# Fitting a nanobody to a bacterial helix-turn-helix regulator

The site considered here, on a bacterial helix-turn-helix transcriptional regulator, mixes acidic side chains with arginines and nonpolar methionines and leucines. Covering such a surface is a chemical problem: burying nonpolar atoms is usually favorable, but a charged group that loses its water needs a polar partner in return.

Target sequence: MLFCVAMKPYSHPEPQDVTLPTVMQALSDPCRIEILRALMEEGELACGDIPLDISKATRSHHFAVLREAGLVLTRTEGTRCMTSVRTEEMEKRFPGLLDLVMREKAKKTGKKPAAKSL

Starting nanobody: EVQLVESGGGVVQPGRSLRLSCAASGFTSRLYPMHWVRQAPGKGLEWIGNIALASITKYNPSLKSLVTISRDDSTNTLYLQMNSLRAEDTAIYYCARKEPGGPRGKGFYWGKGTLVTVSS

Computed backbone of the complex, before any changes:
Amino acid sequence: MLFCVAMKPYSHPEPQDVTLPTVMQALSDPCRIEILRALMEEGELACGDIPLDISKATRSHHFAVLREAGLVLTRTEGTRCMTSVRTEEMEKRFPGLLDLVMREKAKKTGKKPAAKSL
Amino acid sequence: EVQLVESGGGVVQPGRSLRLSCAASGFTSRLYPMHWVRQAPGKGLEWIGNIALASITKYNPSLKSLVTISRDDSTNTLYLQMNSLRAEDTAIYYCARKEPGGPRGKGFYWGKGTLVTVSS
Repeated sequence: MLFCVAMKPYSHPEPQDVTLPTVMQALSDPCRIEILRALMEEGELACGDIPLDISKATRSHHFAVLREAGLVLTRTEGTRCMTSVRTEEMEKRFPGLLDLVMREKAKKTGKKPAAKSL
Repeated sequence: EVQLVESGGGVVQPGRSLRLSCAASGFTSRLYPMHWVRQAPGKGLEWIGNIALASITKYNPSLKSLVTISRDDSTNTLYLQMNSLRAEDTAIYYCARKEPGGPRGKGFYWGKGTLVTVSS
């Protein structure tokens, strides 16, 4: 059974403690760019709902890198892990960064968004 | 306080166009995916599409050729342009934003909706 069981809350850095090199390192992988785009298009998704052709261990690593760079917030909802982009905090800390991520050409898979709202 | 107010609905003849507005307050709408959703009489909710950061849009494939979503960041207002309206487009139209998590942890902020009636 693959649930995100929150034995303790996820840790998230304060935006002012995140350095630009840390953010740039987090953005240096096309899978992490795809994760961010999916989240910014959908707002919030369960971690497993983002369609990536990668192992569960690699998926978990990518979310941890994004979280430690201050780019995403992970919360529990029952037995599920929900992730969203920290858009207001990151826009305040790094104005225009998220716009660049959304506009930059990346491999579009043509897959539907992971979840419809409603 | 997050508030969404839809307007622009009314009675229109088939084949005509209509633009709906959603005035957002209490947050900066350009930073969030904003959705248009409709509910026809006696039916469930149908997702129309959304507009996200950098004005990136996605649409319900069945409606893609008939609708356009846009946003005016200076007025914090979303728009839904609907063309070639048909009787089956009669519905209450809502704009919505994903609600951040909490102990009851899900849902959307919704407006009260605006009624569009397509009738000859």

All structures and binding effects described here are computed, and none has been measured. Residues are numbered sequentially along each chain, without an antibody numbering scheme. Each step makes one or more swaps in the incumbent, the best nanobody so far. Residues belong to the nanobody unless marked as the target's.

## Step 1: R30->D + N50->R

With R30->D + N50->R, the design ranks far lower than the start. In CDR1, R30 forms salt bridges with target E91 and D99, while N50 in CDR2 only grazes target E41. The variant has no reliable pose, but an aspartate facing those acids would plausibly be repelled. Neither swap is kept.

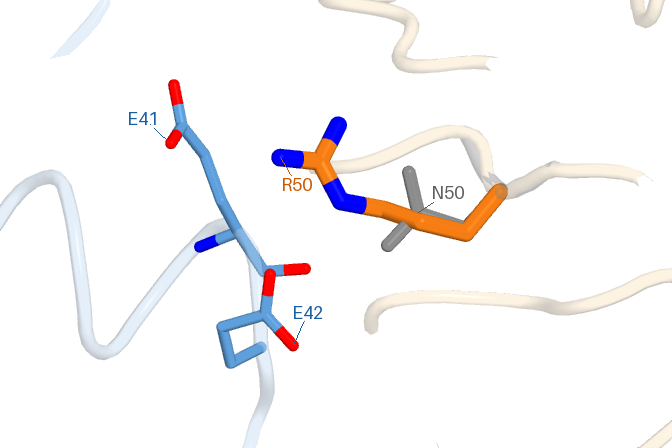
N50->R is overlaid on the earlier pose, with the old side chain gray, the new one orange, and target E41 and E42 blue. Only one of the repeated predictions is pictured each time, with dashes for its possible hydrogen bonds; the text follows the consensus of the predictions, so the two can differ.

## Step 2: Y32->D + G105->A

Y32->D + G105->A is expected to be a weaker binder and is dropped. Y32 in CDR1 lies against target E88 and hydrogen-bonds to it, whereas D32 merely brushes target T87. In CDR3, A105 adds only faint contacts, and the pose shifts. Replacing a hydrogen-bond donor with an acid beside a glutamate may explain the decline.

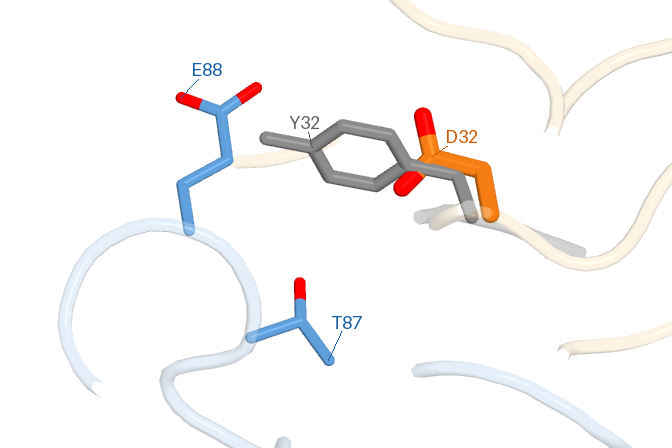
Y32->D is shown with target T87 and E88.

## Step 3: A52->I

The CDR2 swap A52->I ranks lower, so alanine stays. Isoleucine turns light contact with target M40 and E41 into real packing, but the nanobody moves. Despite some gains elsewhere, Y32 loses its hydrogen bond to target E88, and L53 leaves target M102. The branched side chain seems to fit only at its neighbors' expense.

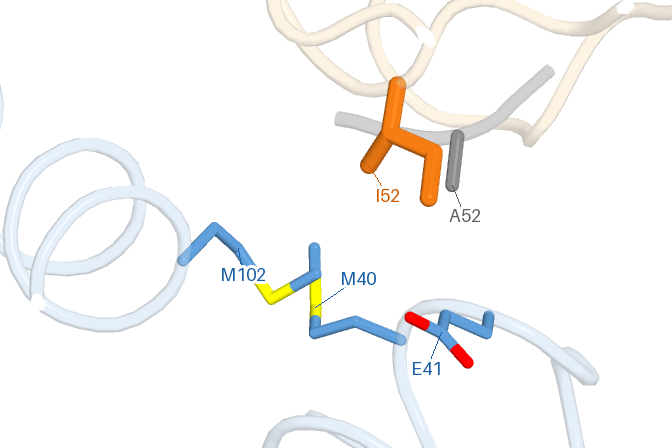
A52->I is shown with target M40, E41 and M102.

## Step 4: L53->K + G101->P

A much weaker binder is expected from L53->K + G101->P, which is discarded. L53 in CDR2 rests against target L98, D99 and M102, and G101 in CDR3 skims target R75. No dependable complex emerges for the variant. Lysine may bring charge into a largely nonpolar patch, or proline may restrict CDR3.

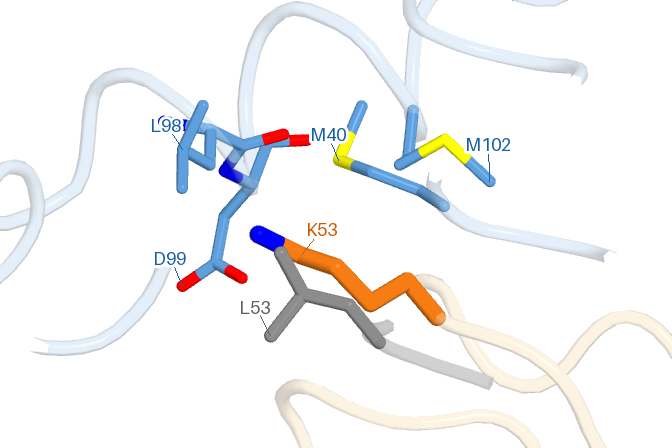
L53->K appears beside target M40, L98, D99 and M102.

## Step 5: R30->N + A54->Q

R30->N + A54->Q ranks far lower, leaving the start as the incumbent. The variant cannot be placed with confidence, so only the old contacts offer clues. Neutral asparagine cannot replace the salt bridges from R30 to target E91 and D99, and glutamine may crowd the spot where A54 in CDR2 meets target R103.

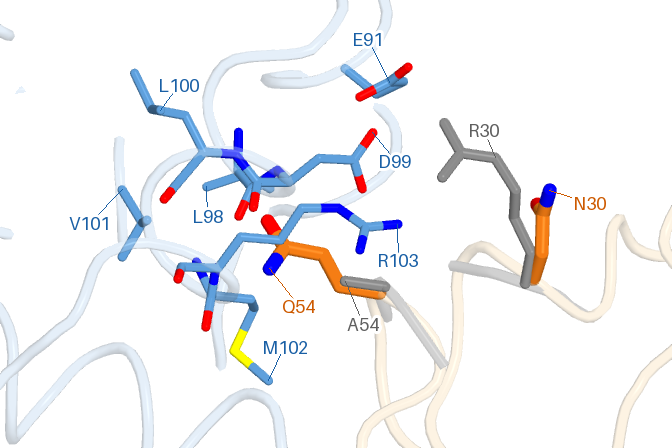
R30->N + A54->Q is overlaid on the earlier pose, near target residues including E91, D99 and R103.

## Step 6: F108->Y

F108->Y leaves the ranking about the same and is not adopted. Neither ring at this CDR3 position holds a steady contact with the target, so the added hydroxyl apparently finds nothing useful to do.

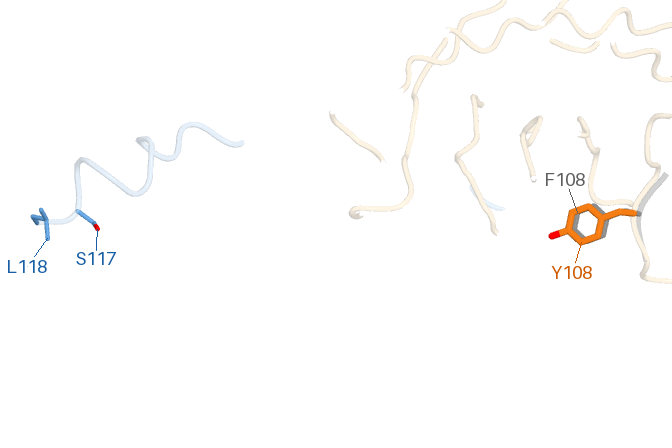
F108->Y is shown with target S117 and L118.

## Step 7: A52->N + R104->G

A52->N + R104->G is expected to be a stronger binder and becomes the incumbent. Where alanine hardly reached target E41, N52 packs against it and forms a hydrogen bond, as suits an amide beside a carboxylate. In CDR3, R104 had no stable partner, but the G104 backbone hydrogen-bonds to target E77.

Backbone hydrogen bonds also appear from T28 to target E88 and from G102 to target R75, while L31 and I56 give up some packing. Either swap, or both, could account for the gain.

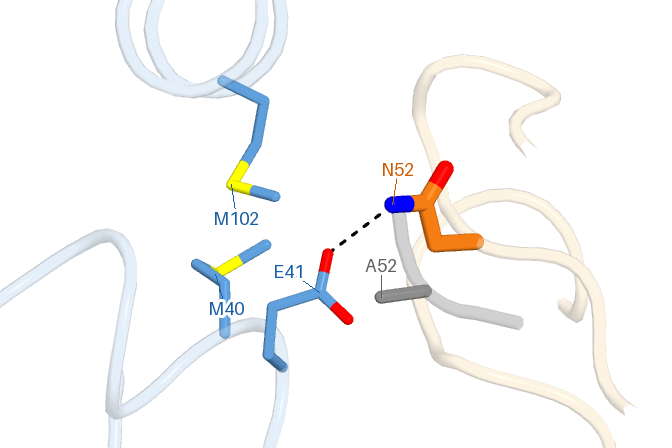
A52->N appears with target M40, E41 and M102.

## Step 8: P100->I

P100->I ranks higher and is carried forward. Proline at this CDR3 position only brushes target E44 and S84, whereas isoleucine settles against both and against target G43. The likely benefit is a closer fit, since even a polar surface offers carbon atoms for a nonpolar side chain to cover.

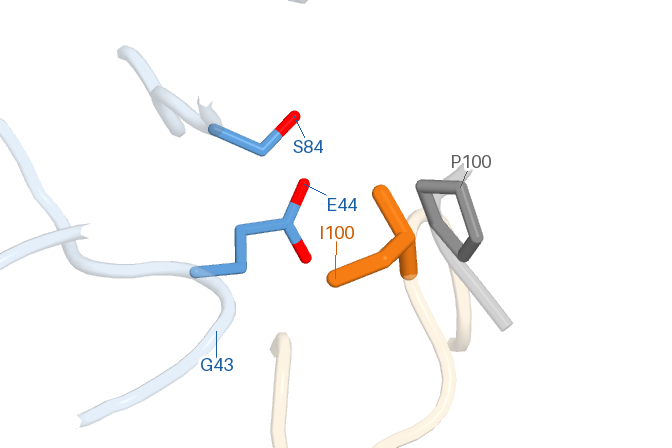
P100->I is shown with target G43, E44 and S84.

## Step 9: L31->F + N52->G

The pair L31->F + N52->G ranks lower and is set aside. F31 in CDR1 covers target T87, E88 and E91 just as leucine does, although Y32 stops packing against target E88. G52 loses the hydrogen bond to target E41. That loss is a plausible cause, but the larger ring at position 31 may contribute.

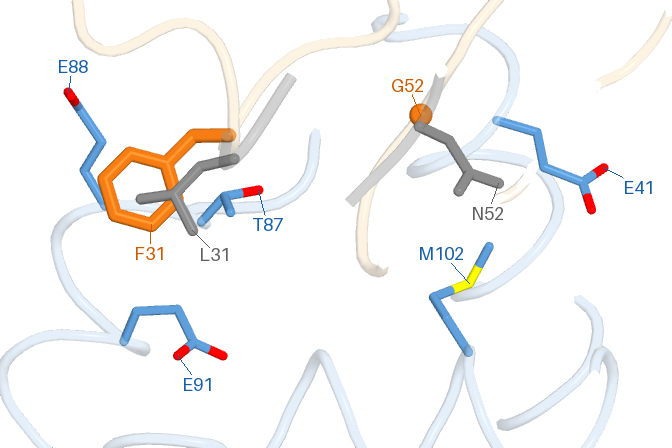
L31->F + N52->G is shown with target E41, T87, E88, E91 and M102.

## Step 10: K98->Y

With K98->Y, the nanobody is expected to be a far weaker binder, so lysine remains. K98, at the base of CDR3, hydrogen-bonds to the backbone of target E44. The tyrosine variant yields no trustworthy pose. A rigid, neutral ring probably suits this acidic stretch less well than a flexible, positive chain.

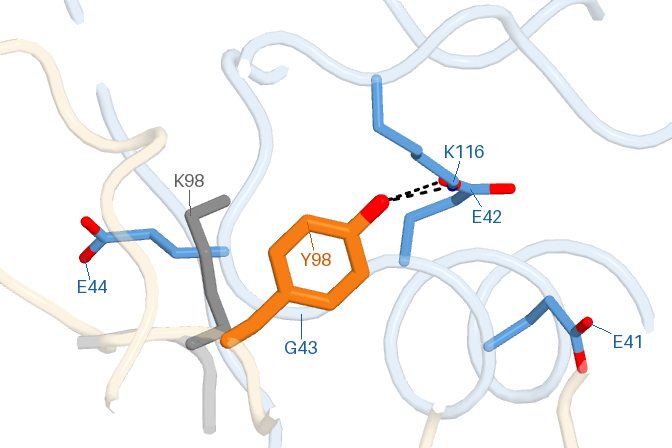
K98->Y appears with target E41, E42, G43, E44 and K116.

## Step 11: K98->R + G102->S

K98->R + G102->S ranks about level with the incumbent, which stays. R98 trades the hydrogen bond to the target's E44 backbone for one to its E42 backbone, adding packing and a salt bridge there. S102 keeps the backbone hydrogen bond that glycine makes to target R75. Extra contacts do not automatically raise a design's rank.

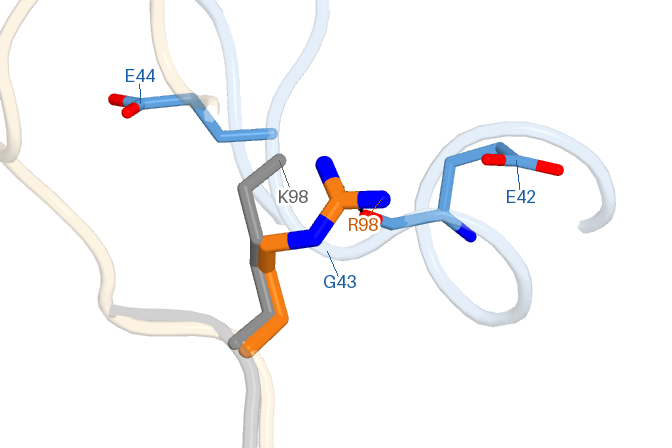
K98->R is shown with target E42, G43 and E44.

## Step 12: S29->F + M34->I

A stronger binder is expected from S29->F + M34->I, and both swaps are kept. Neither CDR1 position touches the target steadily, before or after. T28 gains a further hydrogen bond to target E88, while L53 loses its packing with target L98 and D99, and A54 with target R103. These contacts do not explain the gain, which might come from a change in how CDR1 is supported internally.

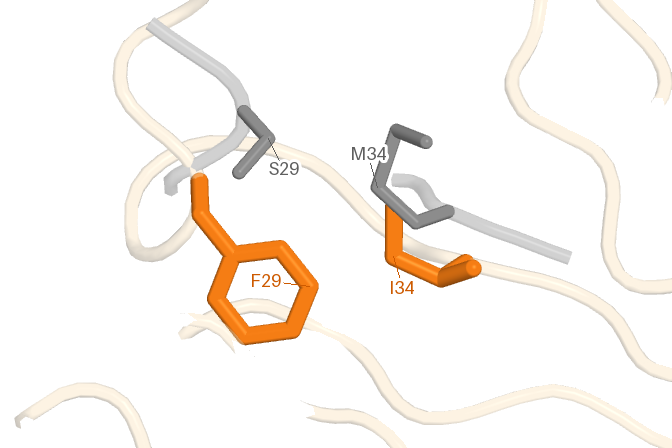
S29->F + M34->I is shown, with no target residue near enough to draw.

## Step 13: P33->R + K98->H

P33->R + K98->H ranks much lower and is rejected. P33 in CDR1 sits against target M40 and E41, whereas R33 forms a salt bridge with target E41 and a hydrogen bond to its backbone. K98 rests on target G43 in this incumbent, but H98 scarcely reaches target E42. The pose shifts, and I100 and G101 lose contacts with target E44, which may outweigh the new charge pair.

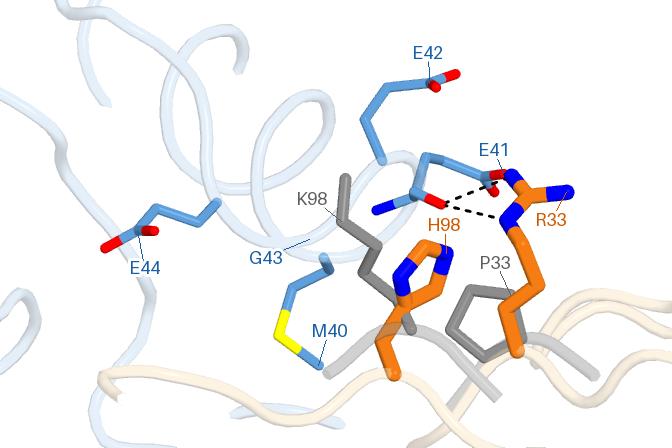
P33->R + K98->H appears beside target M40 through E44.

## Step 14: I100->G + G104->R

I100->G + G104->R is expected to be a much weaker binder, and the incumbent stands. G100 retains only a trace of isoleucine's packing against target G43, E44 and S84. R104 lacks glycine's backbone hydrogen bond to target E77, and the pose moves. Both positions lose contacts, so their shares of the damage cannot be separated.

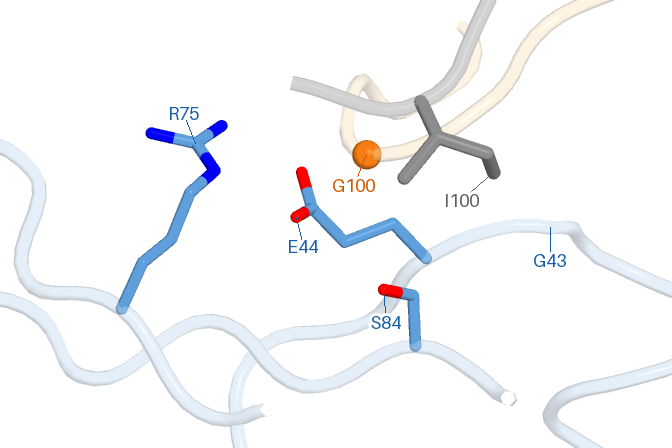
I100->G is shown with target G43, E44, R75 and S84.

## Step 15: R30->F + I56->L

After R30->F + I56->L, the design ranks far lower and is not kept. F30 lies against target E91 but cannot form arginine's salt bridges with target E91 and D99. In CDR2, I56 packs against target A106, while L56 just grazes target M102. L53 and A54 recover some packing, apparently too little to offset these losses.

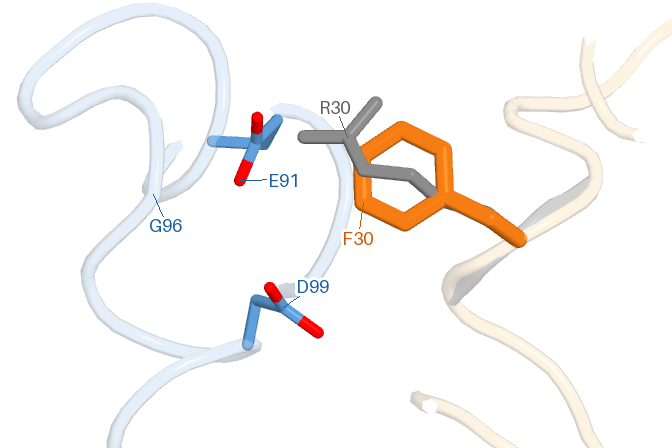
R30->F appears with target E91, G96 and D99.

## Step 16: Y59->V

The ranking is essentially unchanged by Y59->V, so tyrosine stays. Neither residue at this CDR2 position engages the target steadily, which probably explains why so large a change in shape is tolerated.

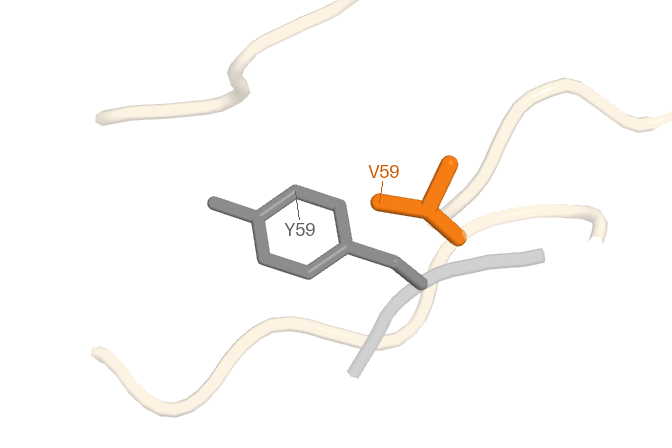
Y59->V is shown, with no target residue close enough to include.

## Step 17: L53->I + G105->E

L53->I + G105->E is expected to be a far weaker binder and is dropped. L53 contacts target M102 and makes a backbone hydrogen bond to target R103, whereas I53 packs against target M40 and M102 without that bond. G105 lies lightly against target E44, R75, E77 and M82, but E105 finds no lasting partner.

The pose shifts, and N52, G102 and G104 lose their hydrogen bonds to the target. Isoleucine's branching may disturb CDR2, or the target's acids may repel the new glutamate.

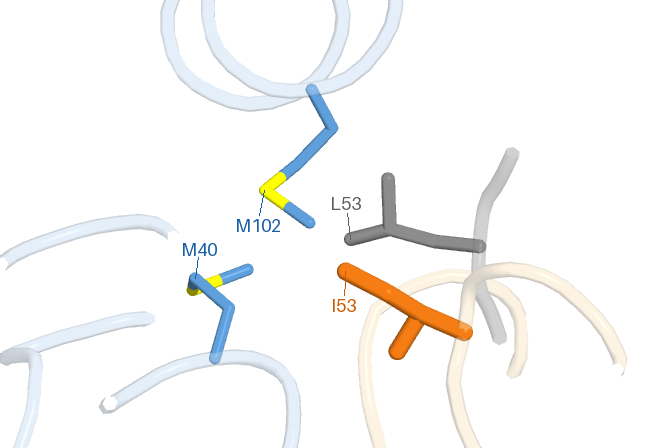
L53->I is shown with target M40 and M102.

## Step 18: L31->K + K98->R

L31->K + K98->R ranks far lower, and neither swap is adopted. In the incumbent, L31 lies against target T87 and E91, and K98 against target G43; the variant has no credible pose. Because R98 is tolerated in step 11, suspicion falls on K31, though the surrounding sequence differs. Nonpolar packing may matter more at position 31 than complementary charge.

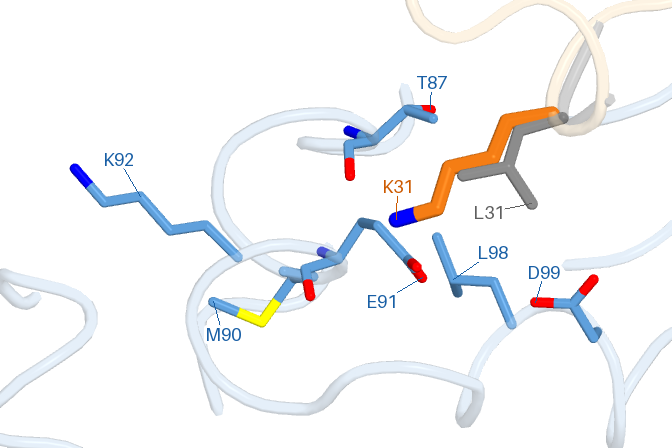
L31->K is overlaid on the earlier pose, near target residues including T87, E91 and D99.

## The resulting design

The best design is the incumbent from step 12, carrying S29->F + M34->I + A52->N + P100->I + R104->G. It ranks far higher than the start, and its interface is predicted with confidence.

Final sequence: EVQLVESGGGVVQPGRSLRLSCAASGFTFRLYPIHWVRQAPGKGLEWIGNINLASITKYNPSLKSLVTISRDDSTNTLYLQMNSLRAEDTAIYYCARKEIGGPGGKGFYWGKGTLVTVSS

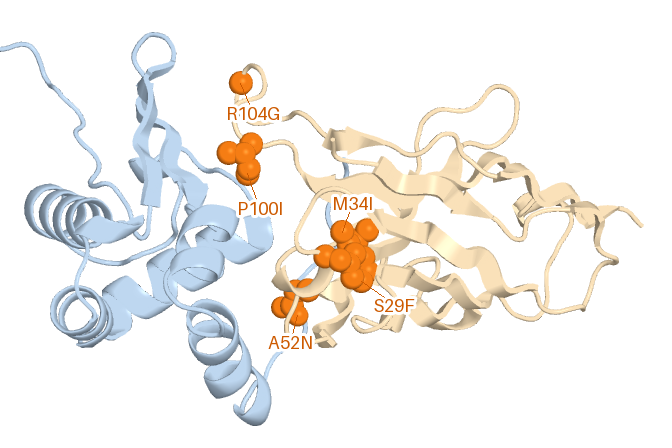
The whole complex shows the target in pale blue and the nanobody in pale orange, with side chains that differ from the start as orange spheres.

## What this target wants from a binder

The predictions favor well-placed partners for the target's acids: positive R30 for target E91 and D99, hydrogen-bonding T28 and Y32 for target E88, and the N52 amide and positive K58 for target E41. In the framework, D73 pairs with target R103. Position 98 appears to suit a flexible, positive side chain.

They also favor nonpolar packing between those polar contacts, with L31 on target T87 and E91, P33 on target M40 and E41, L53 on target M102, and I56 on target A106. W47 and F108 meet the target's C-terminal tail. I100, against target G43, E44 and S84, is the only gain traced to a single swap. Beyond it, G101, G102 and G104 offer backbone hydrogen bonds to target E44, R75 and E77, respectively. F29 and I34 are favored as a pair, presumably through an indirect effect.

Single swaps argue against isoleucine at position 52 and tyrosine at 98. Paired swaps argue, less decisively, against removing R30, shrinking I100, or putting charge at positions 31, 32, 33, 53, 104 and 105. The favored designs add contacts while preserving the pose, and a nearby acid on the target is not reason enough to add a positive charge.